Scientist: How does a binder grip a surface where greasy side chains sit among charged ones? This site on the putative cysteine protease YraA mixes leucines and valines with acidic residues and a lysine, and covering one kind risks stripping water from the other.

The target sequence is: MTAAASLQGVKVAILVADLFEQAELAEPRKALEAAGAQTVVVSPKAGEVQGLNHVQPGDTFKVDLSLADANAADFDALLLPGGVVNADALRTDPKAQEFARQIDRNGKPIAVICHGGWLLVSAGLASGHTLTSWPSLQDDIKNAGGTWVDREVVEDGNWISSRKPDDIPAFNRVLVERLARVH

The starting nanobody, numbered sequentially rather than by an antibody scheme, is: QVQLVETGGGLVQPGGSLRLSCTASGFTFNGILMNWVRQAPGKGLEWLSLIYNPDLFTSYADSVKGRFTISRDNAKNTLYLQMNSLQPDDTAVYFCARAAPGSLSFNPDSYDHWGQGTQVTVSS

Here is the predicted structure of the unmutated complex.
Amino acid sequence: MTAAASLQGVKVAILVADLFEQAELAEPRKALEAAGAQTVVVSPKAGEVQGLNHVQPGDTFKVDLSLADANAADFDALLLPGGVVNADALRTDPKAQEFARQIDRNGKPIAVICHGGWLLVSAGLASGHTLTSWPSLQDDIKNAGGTWVDREVVEDGNWISSRKPDDIPAFNRVLVERLARVH
Amino acid sequence: QVQLVETGGGLVQPGGSLRLSCTASGFTFNGILMNWVRQAPGKGLEWLSLIYNPDLFTSYADSVKGRFTISRDNAKNTLYLQMNSLQPDDTAVYFCARAAPGSLSFNPDSYDHWGQGTQVTVSS
Repeated sequence: MTAAASLQGVKVAILVADLFEQAELAEPRKALEAAGAQTVVVSPKAGEVQGLNHVQPGDTFKVDLSLADANAADFDALLLPGGVVNADALRTDPKAQEFARQIDRNGKPIAVICHGGWLLVSAGLASGHTLTSWPSLQDDIKNAGGTWVDREVVEDGNWISSRKPDDIPAFNRVLVERLARVH
Repeated sequence: QVQLVETGGGLVQPGGSLRLSCTASGFTFNGILMNWVRQAPGKGLEWLSLIYNPDLFTSYADSVKGRFTISRDNAKNTLYLQMNSLQPDDTAVYFCARAAPGSLSFNPDSYDHWGQGTQVTVSS
């Protein structure tokens, strides 16, 4: 989808803890908002979350909504940025797992990149899906009943997945196009 | 009770090396972000390095990158800092520290648990 404002009325949850890969939040948010969507930064913590540029500190980002207060029914999509510390924290959080399960049960798009897929594995959602990720997650995905492929972007059912920041342009195009279709 | 105890400081000549240890108790060490911070005489706190458990993630301040190496041994509840190529401006009290829930990992002013520190003096 190339028209501006095609995502008016679409509300996307961006779920992160500290030490996420900053580009994997900031660039998809920019693309979604340019198309007219509202994004909401959801986190287990309050205040701000710390982004990373690879292994160095990036910017801090305001938390718009605590995960404890988040209702999955309020959102049209879920974005899961990577960053190994962020992803590991989220995948061990029962509320993060349940939020992802509810978004998925509602049939809403889940856009996931890099290590972000760890949450989907830990939530028990990967079985029967074809997806990509940061390469180190291959065995986790396969052992959870998923099929891992090495591609820039994979769309499978309601899931859109990519591997790393270099894939973000393709990730953004597929995500915006998918949300424009279902809205 | 959370305790962090640093050891291994001392006097060393410029260009020398030291290895600091930090023994942790009173919390589950595995899975916690741990930090090294220093305070030079008359100066503020300077964050140096952090490590995530398991050793999936490390980060270093530019002032020590390439000279210092952070590591941990989860079986011994011990955090390490290997310091090489020490210079006089590395003279400081060195602390290990843990971030409070809700605090920024790179901002030592927000850490909730600190060791007592160990003195490192680099002098001819």

Colleague: Nothing here is measured in a lab; every structure and every effect is a computer prediction. Each variant is made from the best design so far, the baseline, and replaces it only by doing better.

Scientist: In the binder's CDR1, L33 only grazes target L19 and V85. What does L33W do to affinity?

Colleague: It reduces predicted affinity sharply. The variant has no reliable pose, so its contacts are unknown. Possibly the bulky indole needs more room than leucine leaves.

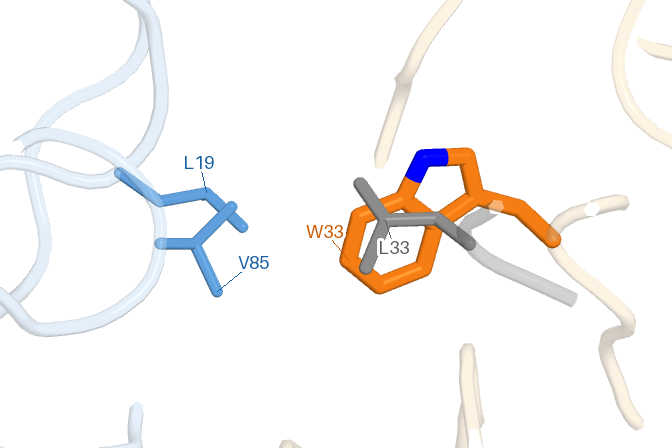
L33W beside target L19 and V85, with the old side chain gray, the new one orange and target residues blue. The close-ups each come from a single predicted structure, whose polar contacts are dashed; the text follows the consensus of the predictions, so the two can differ.

Scientist: S59 in CDR2 hydrogen-bonds to the backbone of target V55. Would S59L bind any differently?

Colleague: Yes, more weakly, according to the prediction, which cannot place it with confidence. Leucine has no hydroxyl to make that bond, a likely cause.

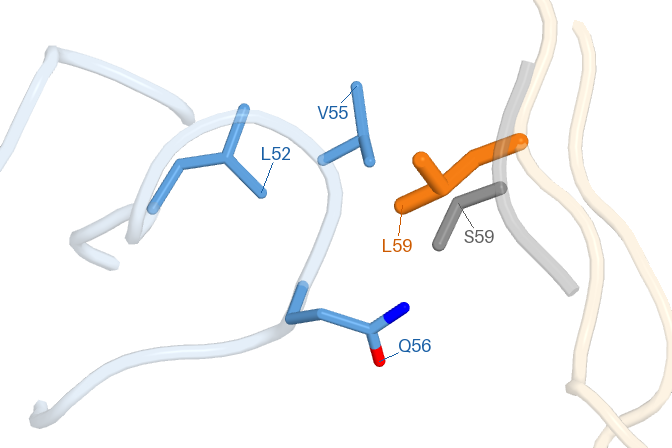
S59L with target L52, V55 and Q56.

Scientist: G102 in CDR3 brushes target K45. What's the effect of G102N?

Colleague: Positive, as modelled, so it joins the baseline. N102 hydrogen-bonds to the backbone of target A46, and binder L104 now rests against target E48. The added anchor may help seat the loop.

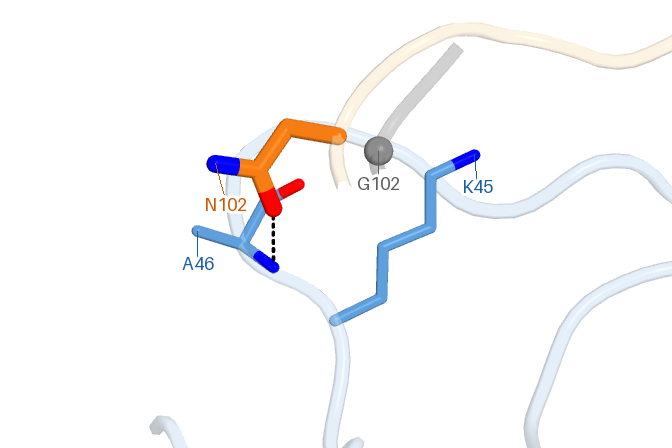
G102N with target K45 and A46.

Scientist: Binder T58 has only glancing contact with target V55. What does T58R do to affinity?

Colleague: It leaves predicted affinity about where it is, so threonine stays. Arginine also just skims V55, apparently finding no partner for its charge.

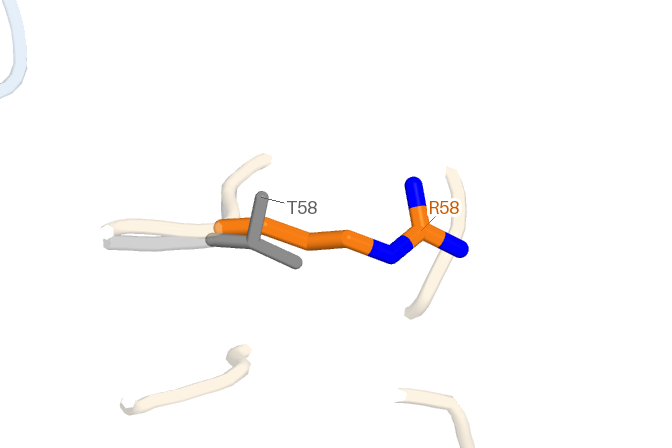
T58R, with no target residue near enough to draw.

Scientist: Binder S105 lightly touches target D18, L19 and Q50. Would S105P bind differently from the baseline?

Colleague: Yes, more strongly in the prediction, and it is kept alongside G102N. Proline sits snugly against those same residues. Its ring probably fills space that serine leaves open, and it may also stiffen CDR3 in a useful shape.

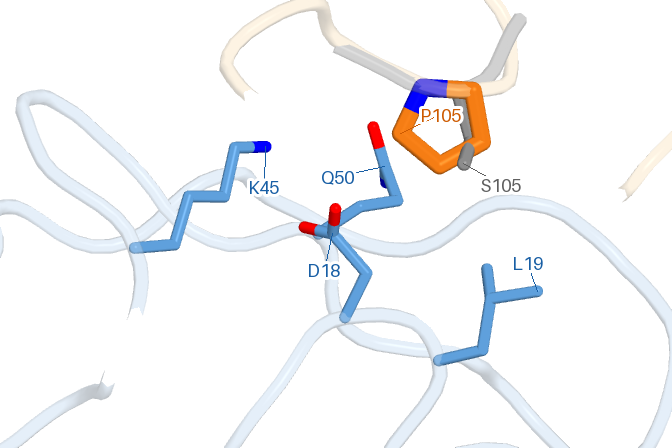
S105P with target D18, L19, K45 and Q50.

Scientist: N53 in CDR2 just reaches target D88. What's the effect of N53K on binding?

Colleague: Neutral, as computed, so the baseline stands. The lysine does form a salt bridge with D88. Perhaps the attraction only repays the cost of shedding water and restraining a flexible side chain.

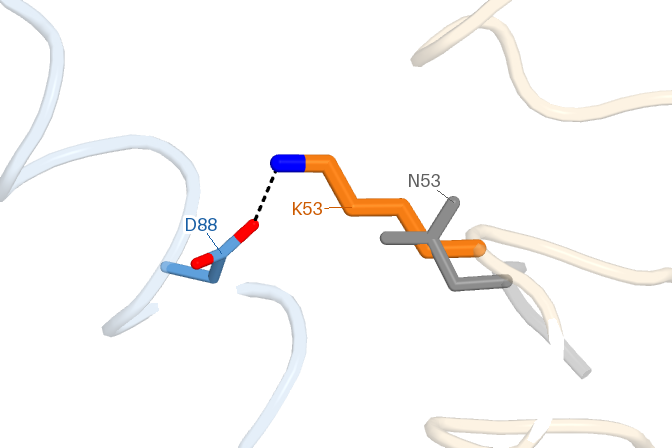
N53K with target D88.

Scientist: Binder Y52 lies against target V85 and D88 and hydrogen-bonds to D88, while binder F106 nestles among target L19, Q50, L52 and P57. What does Y52L+F106N do to affinity?

Colleague: It greatly reduces expected affinity, and no dependable pose emerges. Losing both aromatic rings and the tyrosine hydroxyl probably removes much of the grip, though neither change can be blamed separately.

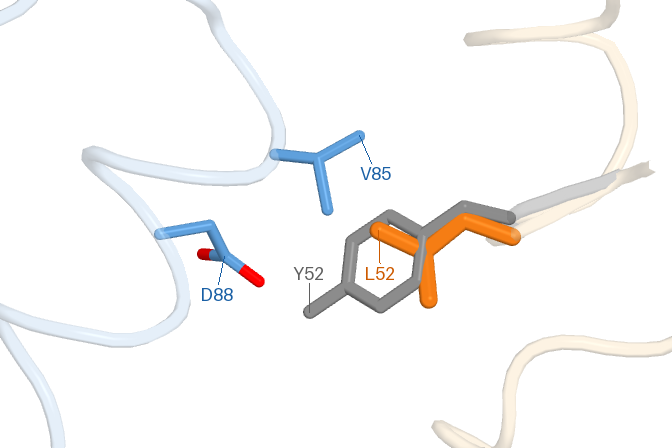
Y52L with target V85 and D88, the variant overlaid on the earlier design's pose.

Scientist: Binder P101 grazes target K45. Would P101E bind any differently?

Colleague: No, predicted binding is essentially the same, and proline stays. Glutamate still scarcely meets K45. Having an opposite charge nearby doesn't guarantee a salt bridge.

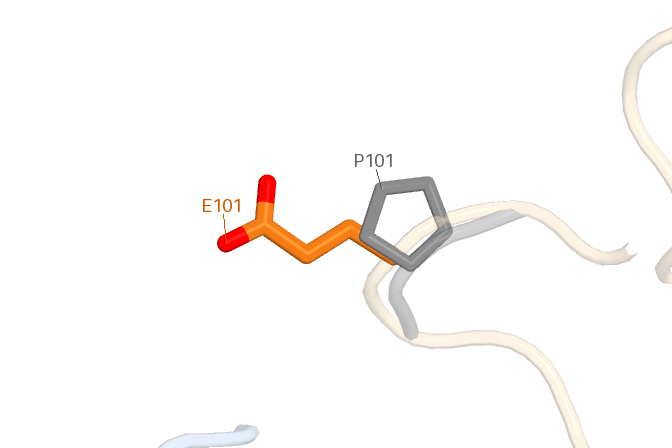
P101E, with no target residue within drawing range.

Scientist: G31 in CDR1 makes no consistent contact with the target. What's the effect of G31N?

Colleague: Neutral in the prediction, so it isn't kept. Asparagine finds no lasting contact either, which suggests this position lies outside the working interface.

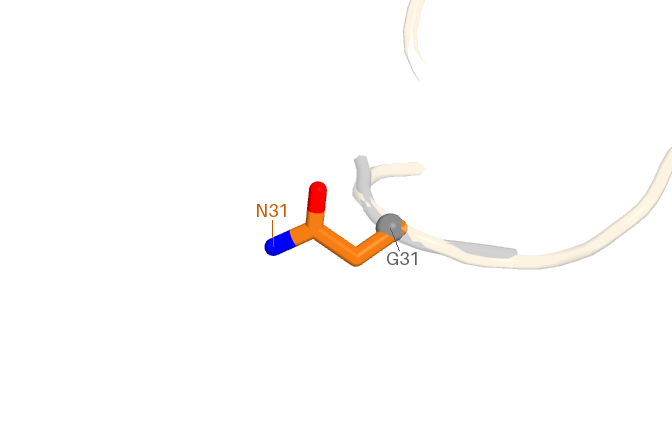
G31N, with no target residue close enough to show.

Scientist: Back to binder F106, set against target L19, Q50, L52 and P57. What does F106W do to affinity?

Colleague: It cuts predicted affinity severely. Tryptophan keeps those neighbours, and binder N102 gains packing against target A46. But binder F57 loses its packing with target V84, binder P105 loses its packing with target L19, and binder S59 loses its bond to target V55. The larger ring seems to fit only by shifting the rest of the interface.

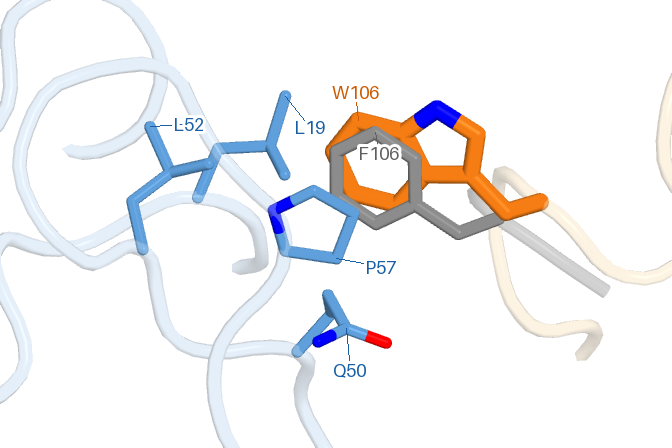
F106W with target L19, Q50, L52 and P57.

Scientist: S110 in CDR3 has no stable contact with the target. Would S110T bind differently?

Colleague: No, much the same as modelled, so serine remains. Threonine doesn't engage the target either, and its extra methyl presumably has nothing there to press against.

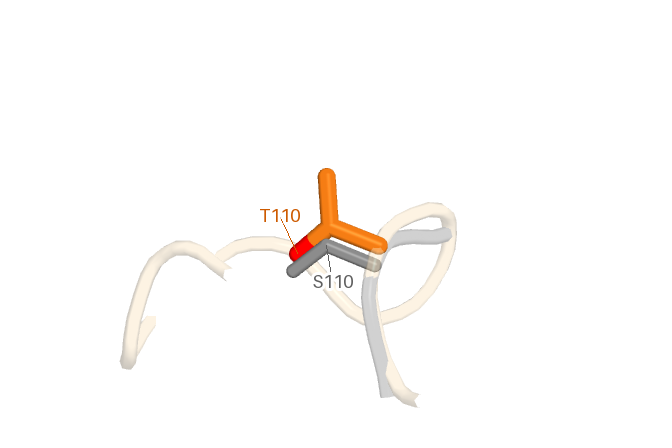
S110T, with no target residue near enough to appear.

Scientist: Binder N102 has that hydrogen bond to the backbone of target A46. What's the effect of N102L?

Colleague: Neutral, by the prediction, and the baseline keeps asparagine. Leucine trades the bond for packing against A46. Either kind of contact seems to serve, so the earlier gain over glycine probably doesn't depend on a hydrogen bond specifically.

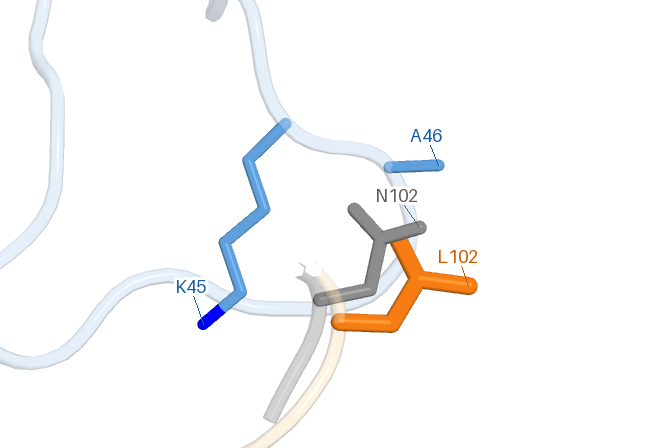
N102L with target K45 and A46.

Scientist: Binder P101 skims target K45, and binder P105 fits against target D18, L19 and Q50. What does P101Q+P105L do to affinity?

Colleague: It reduces computed affinity. Q101 still only brushes K45, while L105 keeps D18 and L19 but loses Q50, and binder L104 stops packing against target T60. Since position 101 tolerates glutamate, P105L is the likelier cause, though it isn't isolated here.

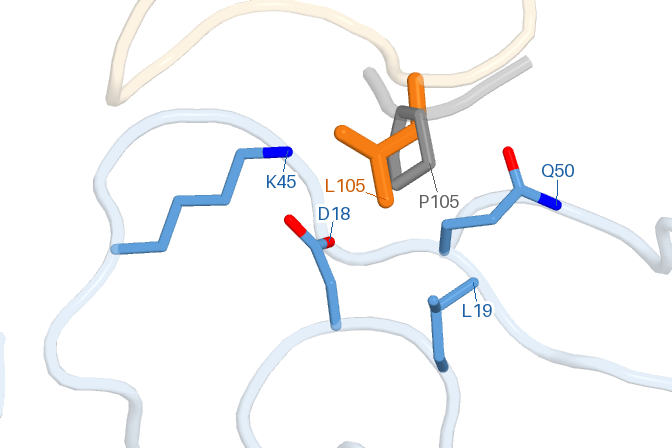
P105L with target D18, L19, K45 and Q50.

Scientist: Binder L104 rests on target E48 and T60, next to P105 on its patch of target D18, L19 and Q50. Would L104H+P105S bind differently?

Colleague: Yes, far more weakly in the prediction. H104 retains only E48, and S105 only L19. Binder N102 gains a backbone hydrogen bond with target K45, but binder F57 loses the packing it has with target L19 in the baseline. Undoing the helpful proline probably explains part of the drop; histidine's share is uncertain.

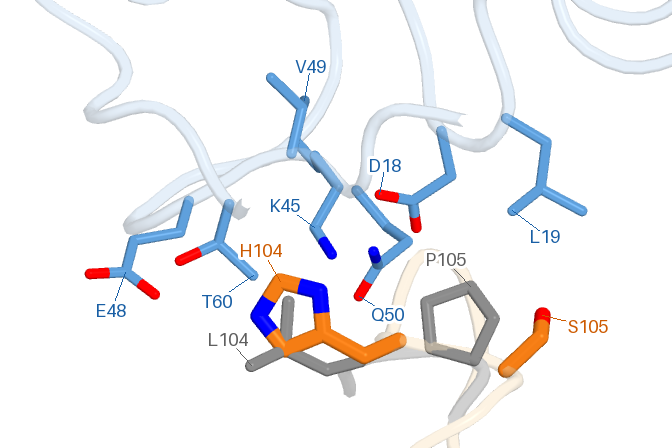
L104H+P105S with target D18, L19, K45, E48, V49, Q50 and T60.

Scientist: Starting from the same two residues and their contacts, what's the effect of L104Y+P105Y?

Colleague: Strongly negative, as computed. Y104 holds target T60 but not E48, and Y105 holds target D18 and L19 but not Q50. Binder N102 gains packing with target K45, yet binder S103 loses its backbone hydrogen bond to that lysine, and binder L33 and F57 both lose their packing with target L19. Two large rings may be more than this stretch of loop can accommodate.

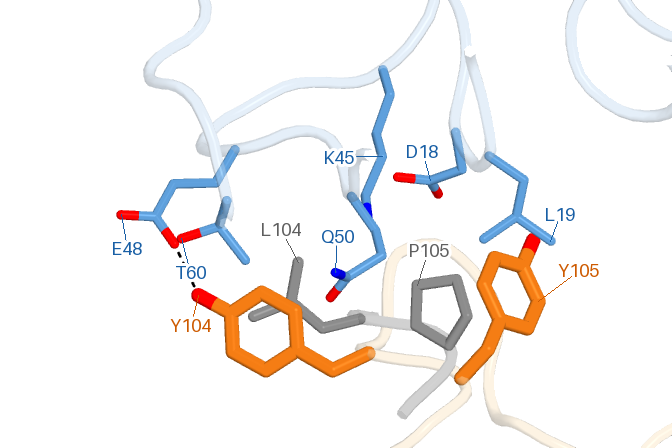
L104Y+P105Y with target D18, L19, K45, E48, Q50 and T60.

Scientist: Binder S59 bonds to the backbone of target V55, and binder P105 covers target D18, L19 and Q50. What does S59Q+P105S do to affinity?

Colleague: It lowers predicted affinity a great deal. Glutamine preserves the bond to V55, but S105 only grazes D18 and L19, and binder F57 no longer presses on target V84. Losing proline is again a plausible contributor, and the longer glutamine might also displace CDR2.

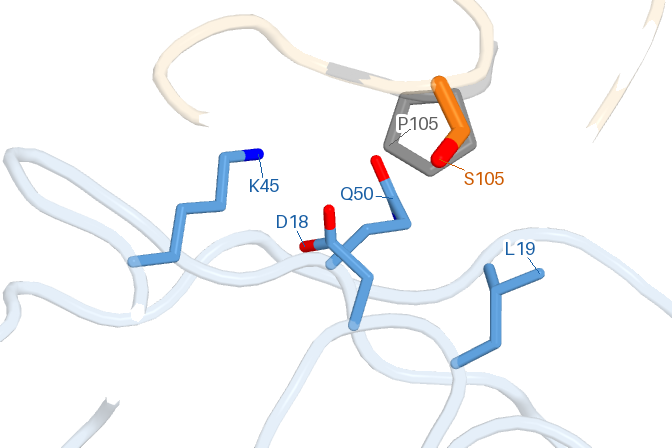
P105S with target D18, L19, K45 and Q50.

Scientist: Binder N53 lightly touches target D88, and binder S103 makes a backbone hydrogen bond with target K45. Would N53K+S103G bind differently from the baseline?

Colleague: Yes, more strongly as modelled, and both changes are kept. K53 lies against D88 and forms a salt bridge with it. G103 keeps the backbone bond, and binder N102 adds packing against target A46. N53K alone is neutral on this same baseline, so S103G appears to matter, either by itself or together with the lysine. Glycine's flexibility may let the loop settle closer.

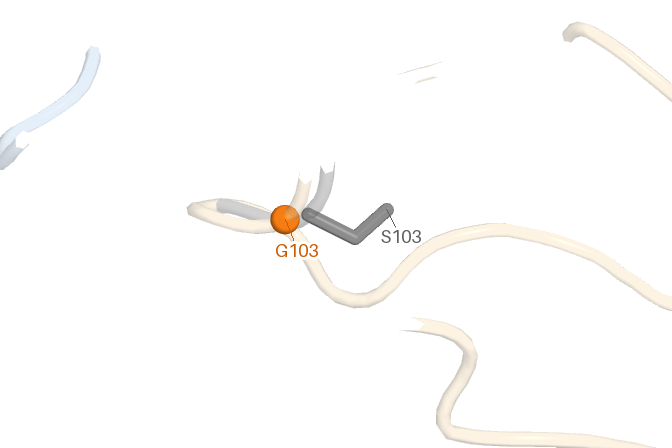
S103G, with no target residue close enough to draw.

Scientist: Which design comes out best overall?

Colleague: The one carrying N53K+G102N+S103G+S105P. It is predicted to bind far better than the start, and its interface is modelled with confidence.

Its sequence is: QVQLVETGGGLVQPGGSLRLSCTASGFTFNGILMNWVRQAPGKGLEWLSLIYKPDLFTSYADSVKGRFTISRDNAKNTLYLQMNSLQPDDTAVYFCARAAPNGLPFNPDSYDHWGQGTQVTVSS

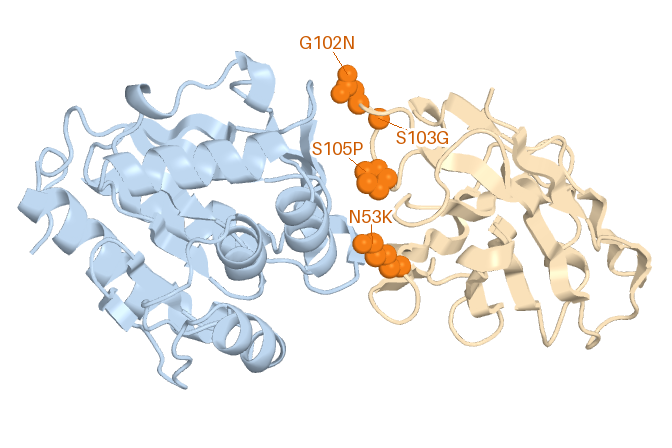
The whole final complex, with the target pale blue, the binder pale orange and side chains that differ from the start as orange spheres.

Scientist: So what does this target want from a binder?

Colleague: The predictions favor hydrophobic contact shared between CDR2 and CDR3, with polar bonds alongside. In CDR2, the aromatic F57 spans target L19, L52, V55, V84 and V85, and L56 meets target V84 and D88. Binder Y52 supplies a ring against target V85 and a hydrogen bond to D88, where binder K53 adds a positive charge, though that salt bridge alone brings no clear gain. Binder position 59 suits a small side chain that can bond to the backbone of target V55.

In CDR3, they favor phenylalanine at 106 among target L19, Q50, L52 and P57, proline at 105 against target D18, L19 and Q50, and leucine at 104 across target E48 and T60. Binder position 102 can reach target A46 with either asparagine or leucine, and glycine at 103, seen only together with K53, keeps the backbone bond to target K45. From CDR1, L33 also leans on target L19.

The predictions argue against tryptophan at binder position 33 or 106, leucine at 59, and removing the rings at 52 and 106 together. Every variant that replaces P105 also fares worse, though always with a second change present. Changes at the fringe or beyond it, at binder positions 31, 58, 101 and 110, make little difference. Overall, the predictions favor side chains that fit closely without unseating their neighbours.